The starting design is an 84-residue minibinder modelled against the PduH protein from Rubrobacteraceae, whose sequence here may be a single domain. Nothing described here has been made or assayed; structures and binding effects alike are computed.

Target sequence, PduH: MPAAGRRNVTPDEPERPAIHVALGNEADERLYGRVAVGAEEEGIPCRLVPEEGSDAVALAFSAAGSSRLGVGVGVASGRVAVHERHMPAGRPVVATEAGDRAEDACRQAGSNAARLVIGVPLWLLQER
Starting binder sequence: MKYKALVSPPKKDEDTDTPYFIVLLFEVTPETLTLIERMRVYANTFEELKAEIQEAVKNYDPFALDDDLEIDMDPPYDPDDFNV

Folding the sequences together gives this model.
């Protein structure tokens, strides 16, 4: 496609609504990729937003606040959280202590974030 | 527990200066969390807020018991705190 997506490059107006993902301590673009895969499998785009910190819940809250879809994912210090912008900062929709299973937890969080946008059931448990 | 309500901090209606809450009402199973309603609830006391959420649950599941519902808000409010 020659049309380069026809997207705003300004930070104030995202080109299209997306789930926002924030990465903090011990999280990198590989884990962002896992979140994005989970969300894409449900049909909802993700965008990585610049944030810092060690608290996945706080990161998810901030990400949700900047998302036009009102849903954010935060990843830090072995934890992954999905948040909704209206909820209290400390009360995410779901949160998982992933430890060494961070990739699977991130994919599930992406899927759950997208499912929250769509309105279909979220997973409470990671696959065993 | 079969139902869980996530409740926002109190908000003020700009037109009426009355408190309201955004509530995400979920049906909970061991494996899933299903959003069944996203609602704006006007209430001046916690008892009023709880009653409105319980009614929403009963509309969805007429056999629901009061103990089937968990209301998750932060922090738990003294009922009088809504009247500011």
């Amino acid at each position: 496609m020659p049309a380069a997506g026809r997207r705003n490059v300004t930070p104030d107006e995202p080109e299209r609504p997306a789930i926002h993902v924030a990465l903090g301590n011990e999280a990198d673009e590989r884990l962002y990729g896992r979140v994005a895969v989970g969300a894409e499998e449900e049909g909802i785009p993700c965008r990585l937003v610049p944030e810092e910190g060690s608290d996945a819940v706080a990161l998810a809250f901030s990400a949700a606040g900047s998302s036009r879809l009102g849903v954010g994912v935060g990843v830090a210090s072995g934890r992954v959280a999905v948040h909704e912008r209206h909820m209290p900062a400390g009360r995410p929709v779901v949160a998982t202590e992933a430890g060494d299973r961070a990739e699977d937890a991130c994919r599930q969080a992406g899927s759950n974030a997208a499912r929250l946008v769509i309105g279909v059931p979220l997973w409470l448990l990671q696959e065993r | 527990m079969k139902y869980k309500a996530l409740v926002s901090p109190p908000k003020k209606d700009e037109d009426t200066d009355t408190p309201y809450f955004i509530v995400l009402l979920f049906e909970v199973t061991p494996e899933t969390l299903t959003l069944i309603e996203r609602m704006r609830v006007y209430a001046n006391t916690f008892e009023e807020l709880k009653a409105e959420i319980q009614e929403a649950v009963k509309n969805y599941d007429p056999f629901a018991l009061d103990d089937d519902l968990e209301i998750d808000m932060d922090p738990p409010y003294d009922p009088d705190d809504f009247n500011v």

The binder sits on the target mainly through its strands and the loops beside them. Leu6, Leu24 and Phe26 form a greasy patch: Leu6 lies against the target's Met87 and Val93, Leu24 against Glu84 and Met87, and Phe26 against Val93 and Leu116. Ile22 and Ser8 both meet the target's His86, and Pro9 meets Pro88. Along another edge, Glu31 and Leu33 pair backbone to backbone with the target's Leu124 and Leu122, Leu33 also rests its side chain on those two leucines, and Thr34 touches Pro121. Charge completes the picture. Binder Arg38 forms a salt bridge with the target's Glu84, while Asp72 and Asp74 both form salt bridges with Arg91, which also receives a hydrogen bond from the backbone of Met73.

## Variant L6F, L24Y, R38Q

This variant carries three mutations, L6F, L24Y and R38Q, and its computed binding goes down sharply. The working design remains the starting design. Before the change, Leu6 and Leu24 cover the target's Met87 from neighboring strands, and Arg38 pairs with Glu84. Afterwards the prediction settles on no reliable placement, so no new contacts can be read. Glutamine has no charge with which to keep the salt bridge to Glu84, which may contribute, but the three changes cannot be separated.

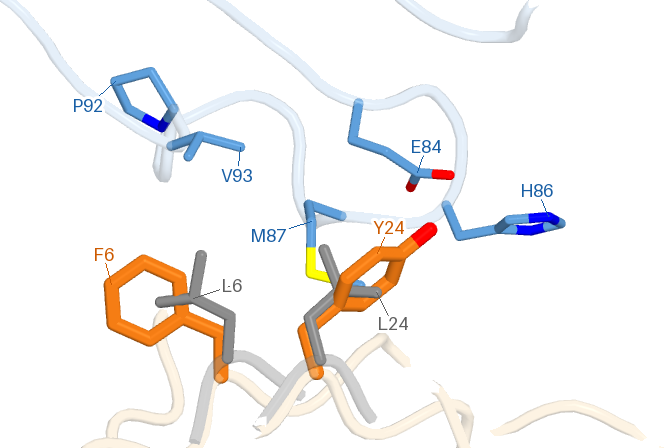
L6F and L24Y laid onto the earlier design's pose, with the old side chains gray, the new ones orange and the target's Glu84, His86, Met87, Pro92 and Val93 blue. Throughout, dashed lines are the polar contacts of just the one model drawn; the text goes by what most predictions agree on, which may be fewer bonds.

## Variant I22V, L33I, D74F

With I22V, L33I and D74F combined, computed binding drops a long way, and none of the three is kept. In the working design, Ile22 touches the target's His86, Leu33 sits on Leu122 and Leu124, and Asp74 holds Arg91 through a salt bridge while resting on Pro88. The variant has no trustworthy pose to compare. Of the three mutations, D74F makes the plainest chemical change: phenylalanine cannot offer Arg91 a negative charge. That is a likely cost, not a proven cause.

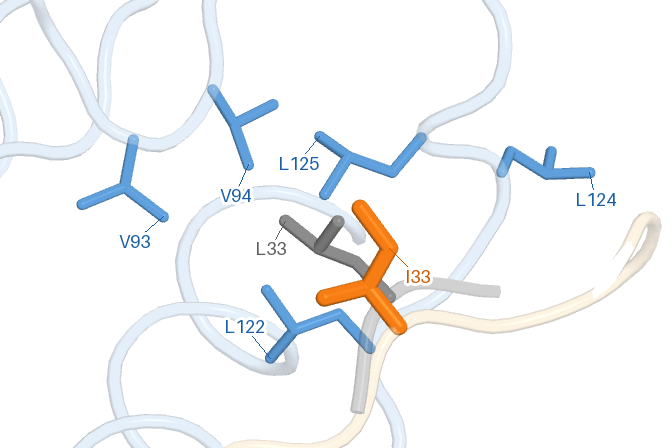
L33I beside the target's Val93, Val94, Leu122, Leu124 and Leu125.

## Variant F26V, L33Y

F26V and L33Y together send computed binding far down, leaving the working design unchanged. Phe26, on strand 3, fills space against the target's Val93 and Leu116; Leu33, on strand 4, covers Leu122 and Leu124. Once again the model gives no dependable position for the binder. Valine is much smaller than phenylalanine and probably covers less of the greasy surface, though tyrosine at position 33 could matter as much or more.

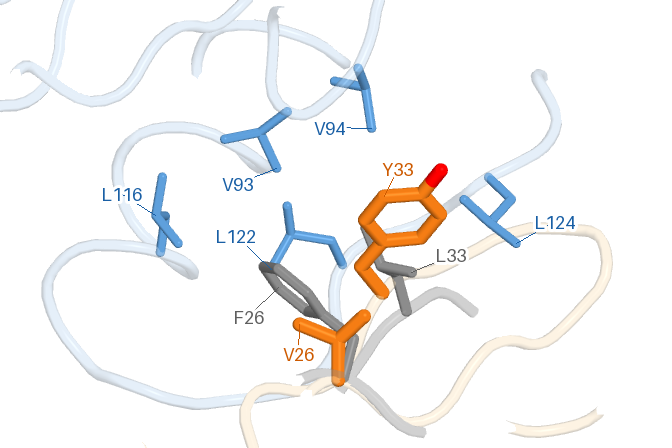
F26V and L33Y laid onto the earlier design's pose, near the target's Val93, Val94, Leu116, Leu122 and Leu124.

## Variant S8K, F26K, D74E

Here S8K, F26K and D74E are made at once, and the result is a large fall in computed binding. The working design stays as it is. Ser8 had been a small neighbor to the target's His86, Phe26 a hydrophobic one to Val93 and Leu116, and Asp74 a charged partner for Arg91. The variant's placement is too uncertain to show what replaces them. A plausible reason is F26K, which puts a positive charge where the surroundings are hydrophobic, but the other two mutations are not ruled out.

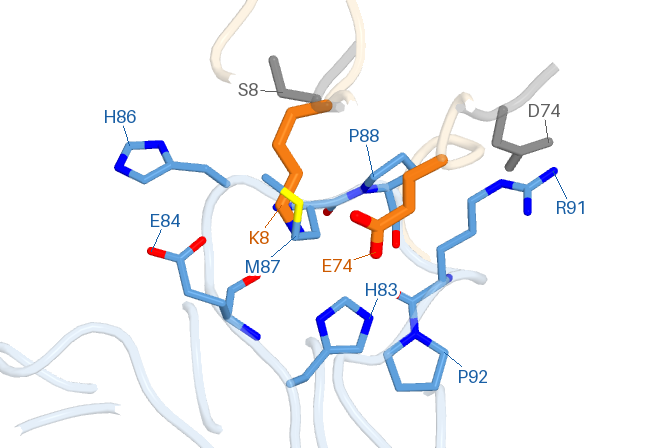
S8K and D74E laid onto the earlier design's pose, near the target's His83, Glu84, His86, Met87, Pro88, Arg91 and Pro92.

## Variant E27R, E31T, T34S

E27R, E31T and T34S are introduced together; computed binding goes up, and all three mutations enter the working design. Residue 27, on strand 3, has no steady contact with the target either before or after. At position 31, threonine keeps the backbone pairing with the target's Leu124 that glutamate had, which fits a bond that does not depend on the side chain. Ser34 still touches Pro121, as Thr34 did. These contacts are essentially preserved, so they do not explain the gain, and it cannot be assigned to one mutation.

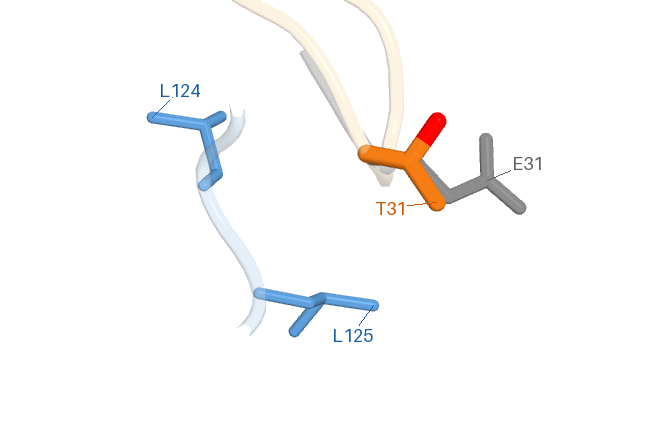
E31T near the target's Leu124 and Leu125, with the old binder laid onto the new pose.

## Variant K11L, T29G, D80N

For the combination K11L, T29G and D80N, computed binding goes down, and the working design keeps its lysine, threonine and aspartate. Lys11 had only grazed the target's His86, and Leu11 loses even that. Residue 29 keeps a marginal touch on Leu124, while residue 80 lies clear of the target throughout. The more telling change is elsewhere: binder Leu33 no longer rests on the target's Leu122. That lost hydrophobic contact may account for part of the decline, but which mutation causes it is unclear.

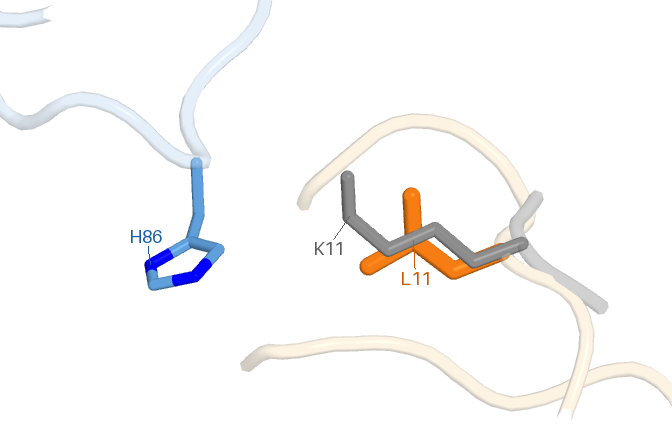
K11L near the target's His86.

## Variant T31I, R38L, N44Y

T31I, R38L and N44Y make up this variant. Its computed binding is lower than that of the working design, so Thr31, Arg38 and Asn44 stay. Ile31 keeps the backbone pairing with the target's Leu124 and adds contact with Trp123 and Leu125. Arg38, which in the working design lightly meets Leu116, gives way to a leucine with no steady contact; residue 44 has none in either form. The added greasy contact at position 31 evidently does not rescue the variant. Losing the polar, charged end of Arg38 may hurt, though the mutations are not tested apart.

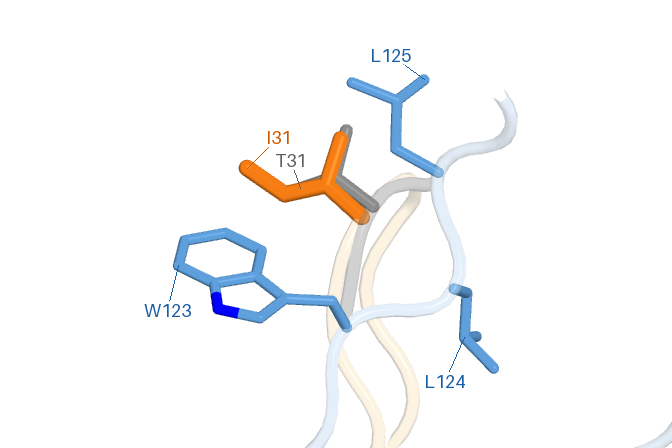
T31I near the target's Trp123, Leu124 and Leu125.

## Variant F46L, Y77K

The mutations are F46L, on helix 1, and Y77K, in a loop. Computed binding goes up, and both are carried forward. Neither position has a steady contact with the target, before or after, so the interface offers no direct explanation. An indirect effect through the binder's own fold is possible, but the contacts cannot show it, nor can they say which of the two matters.

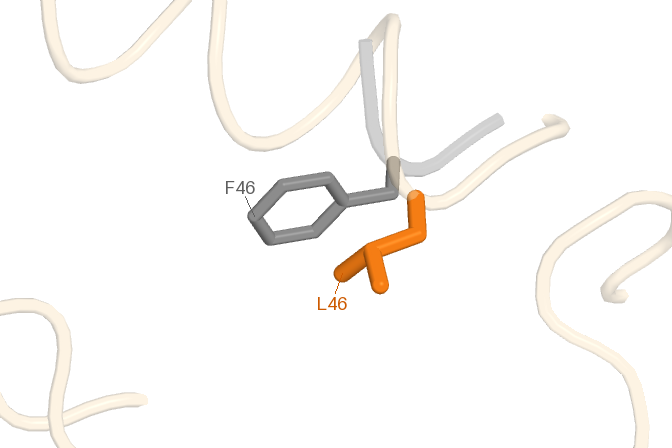
F46L on helix 1, with no target residue close enough to be drawn.

## Variant F26W, T31L, D74E

F26W, T31L and D74E together bring computed binding down by a large margin, and the working design does not change. This time the pose is readable, and several contacts grow. Trp26 reaches the target's Val93, Leu116 and Leu122, where Phe26 had met only Val93; Leu31 adds Trp123 to the kept backbone pairing with Leu124; and binder Leu33 gains Leu124. Against this, Glu74 still touches Pro88 but loses the salt bridge with Arg91. Glutamate has the same charge as aspartate but is longer, and that difference in size may disturb the pairing. More hydrophobic contact, in any case, does not guarantee a better prediction.

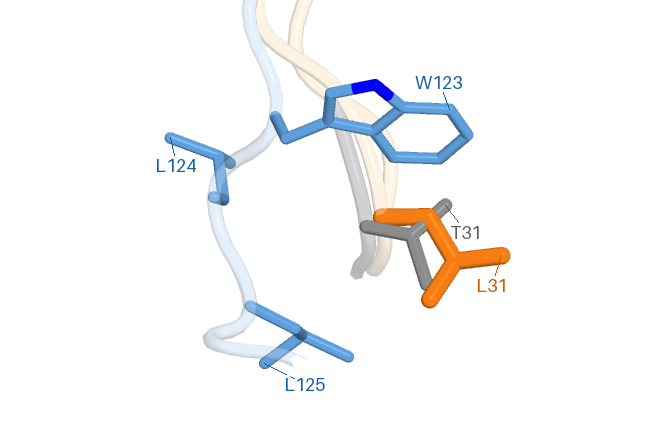
T31L near the target's Trp123, Leu124 and Leu125.

## Variant D67E

D67E, a single mutation in a loop, leaves computed binding about level, and it is not adopted. Residue 67 does not steadily touch the target as aspartate or as glutamate. Elsewhere, binder Leu33 gains contact with the target's Leu124, while the Arg38 side chain loses its hydrogen bond to the backbone of Leu116. One contact gained and one lost may roughly cancel. The mutation itself keeps the same negative charge and adds only a little length.

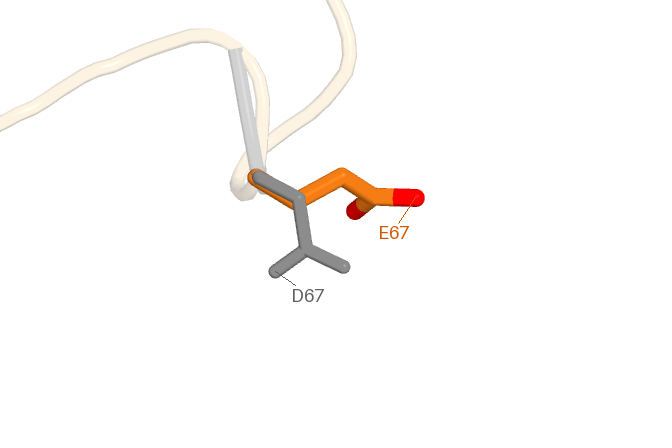
D67E in its loop, with no target residue close enough to be drawn.

## Variant L6V, D74K

L6V and D74K are paired here, and computed binding goes far down; the working design keeps Leu6 and Asp74. Leu6 had covered the target's Met87 and Val93, and Asp74 had touched Pro88 and bridged to Arg91. No dependable pose emerges for the variant, so the replacements' contacts are unknown. Lysine at position 74 would set a positive charge facing the positive Arg91, a likely source of repulsion, though the smaller valine at position 6 may also contribute.

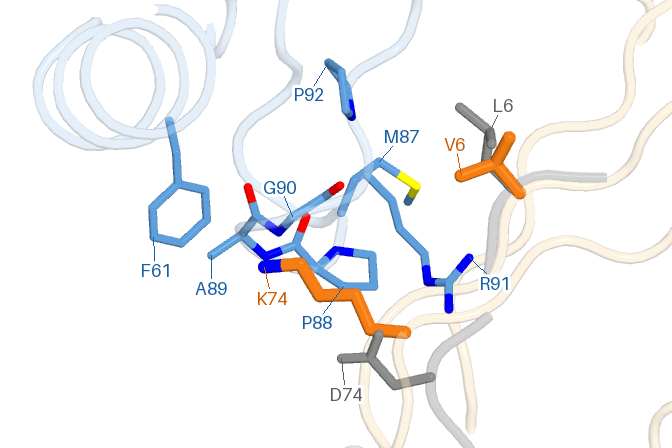
L6V and D74K laid onto the earlier design's pose, near the target's Phe61, Met87, Pro88, Ala89, Gly90, Arg91 and Pro92.

## Variant I53L

I53L changes one helix 1 residue, and computed binding goes up. The mutation joins the working design. Position 53 has no steady contact with the target in either form. What does change is at Leu33, which now also rests on the target's Leu124. That extra hydrophobic contact may help, but the same gain accompanied no improvement with D67E, so it is not a full explanation.

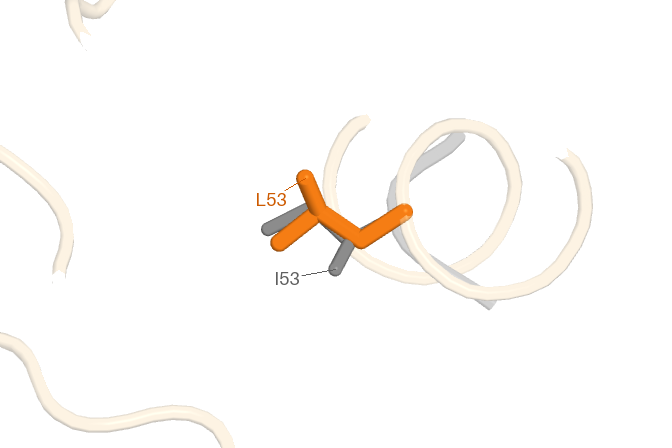
I53L on helix 1, with no target residue close enough to be drawn.

## Variant E14P, N44R, Y60H

Three mutations away from the interface, E14P, N44R and Y60H, leave computed binding about where it was. None is carried forward. Residue 14 lies in a loop, as does 44, and residue 60 is on helix 1; none steadily meets the target before or after. The flat result fits that distance, although small opposing effects could be hidden in the combination.

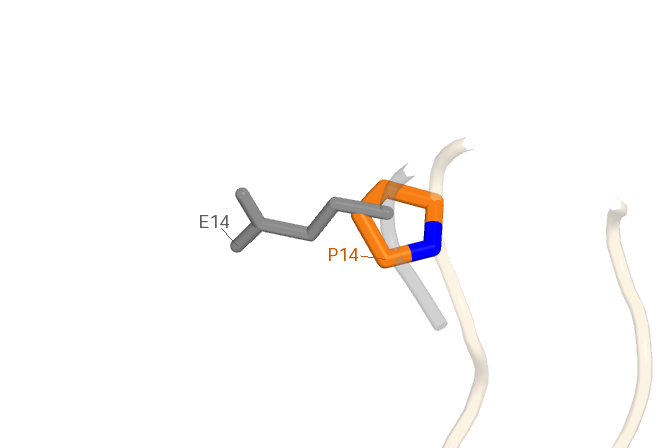
E14P in its loop, with no target residue close enough to be drawn.

## Variant N44R

N44R is now made alone, and computed binding stays essentially the same, so Asn44 remains. The loop position has no steady contact with the target, either as a neutral asparagine or as a positively charged arginine. With no target partner nearby, the added charge has little to act on directly.

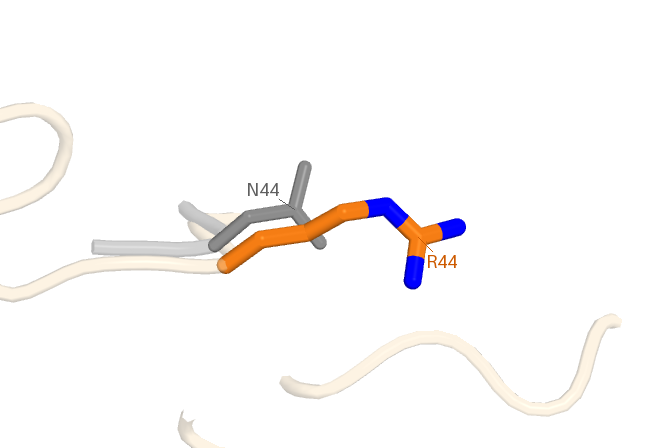
N44R in its loop, with no target residue close enough to be drawn.

## Variant M39L

M39L, on strand 4, brings no clear change in computed binding, and the methionine is retained. Although Arg38 next door meets the target, residue 39 has no steady contact in either form. Exchanging one hydrophobic side chain for another here appears to be tolerated.

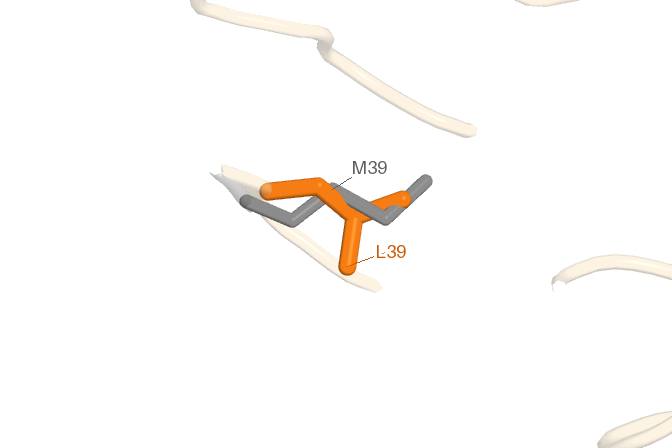
M39L on strand 4, with no target residue close enough to be drawn.

## Variant F21L, E47D

F21L, on strand 3, and E47D, on helix 1, together leave computed binding about even; neither is adopted. Both positions stay out of steady contact with the target. Each mutation keeps the general character of its residue, hydrophobic in one case and negatively charged in the other, which may be why so little changes.

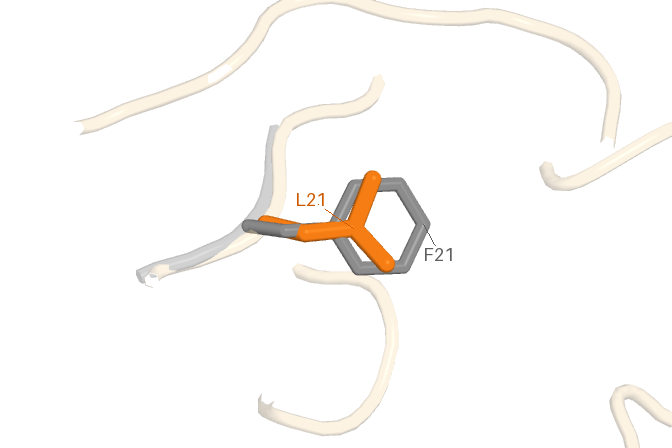
F21L on strand 3, with no target residue close enough to be drawn.

## The final design

The best design overall is the one reached with I53L. It carries E27R, E31T, T34S, F46L, Y77K and I53L, and its computed binding is far above that of the starting design.

Final binder sequence: MKYKALVSPPKKDEDTDTPYFIVLLFRVTPTTLSLIERMRVYANTLEELKAELQEAVKNYDPFALDDDLEIDMDPPKDPDDFNV

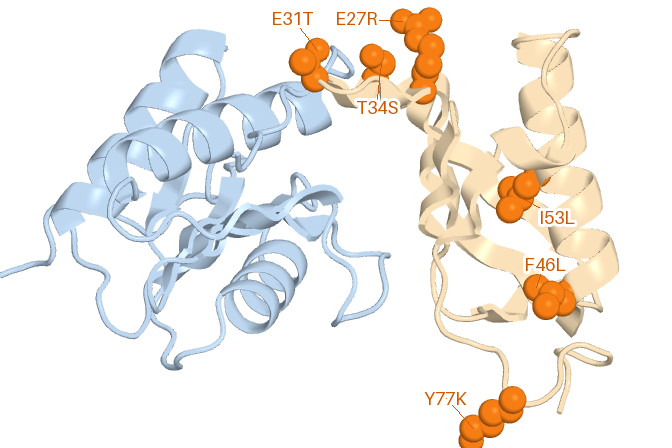
The whole final complex, with the target pale blue, the binder pale orange and the side chains that differ from the start shown as orange spheres.

## What this target wants from a binder

The predictions favor a hydrophobic center with acidic residues at one side. Leu6, Ile22, Leu24 and Phe26 cover the region around the target's His86, Met87 and Val93, and Leu33 covers Leu122 and Leu124. Every variant that alters one of these five falls far, whether the replacement is larger, smaller or charged. Those mutations always came in company, so the safest reading is to leave the set alone, not that each residue is proven essential.

Position 74 favors aspartate, which pairs with the target's Arg91. Phenylalanine, lysine and glutamate there all appear in variants with large losses, again alongside other mutations. Asp72 and the backbone of Met73 also hold Arg91 but were never varied. Arg38 seems worth keeping for its polar contact with the backbone of Leu116; both variants that replace it do worse, though neither isolates it.

At position 31, a small, polar threonine belongs to an improved combination, while isoleucine and leucine gain contacts in variants that lose ground. Bulk there is best treated with caution. Away from the interface, mutations can raise computed binding, as I53L does alone, or do nothing visible, as N44R and M39L do, and the contacts alone do not foretell which.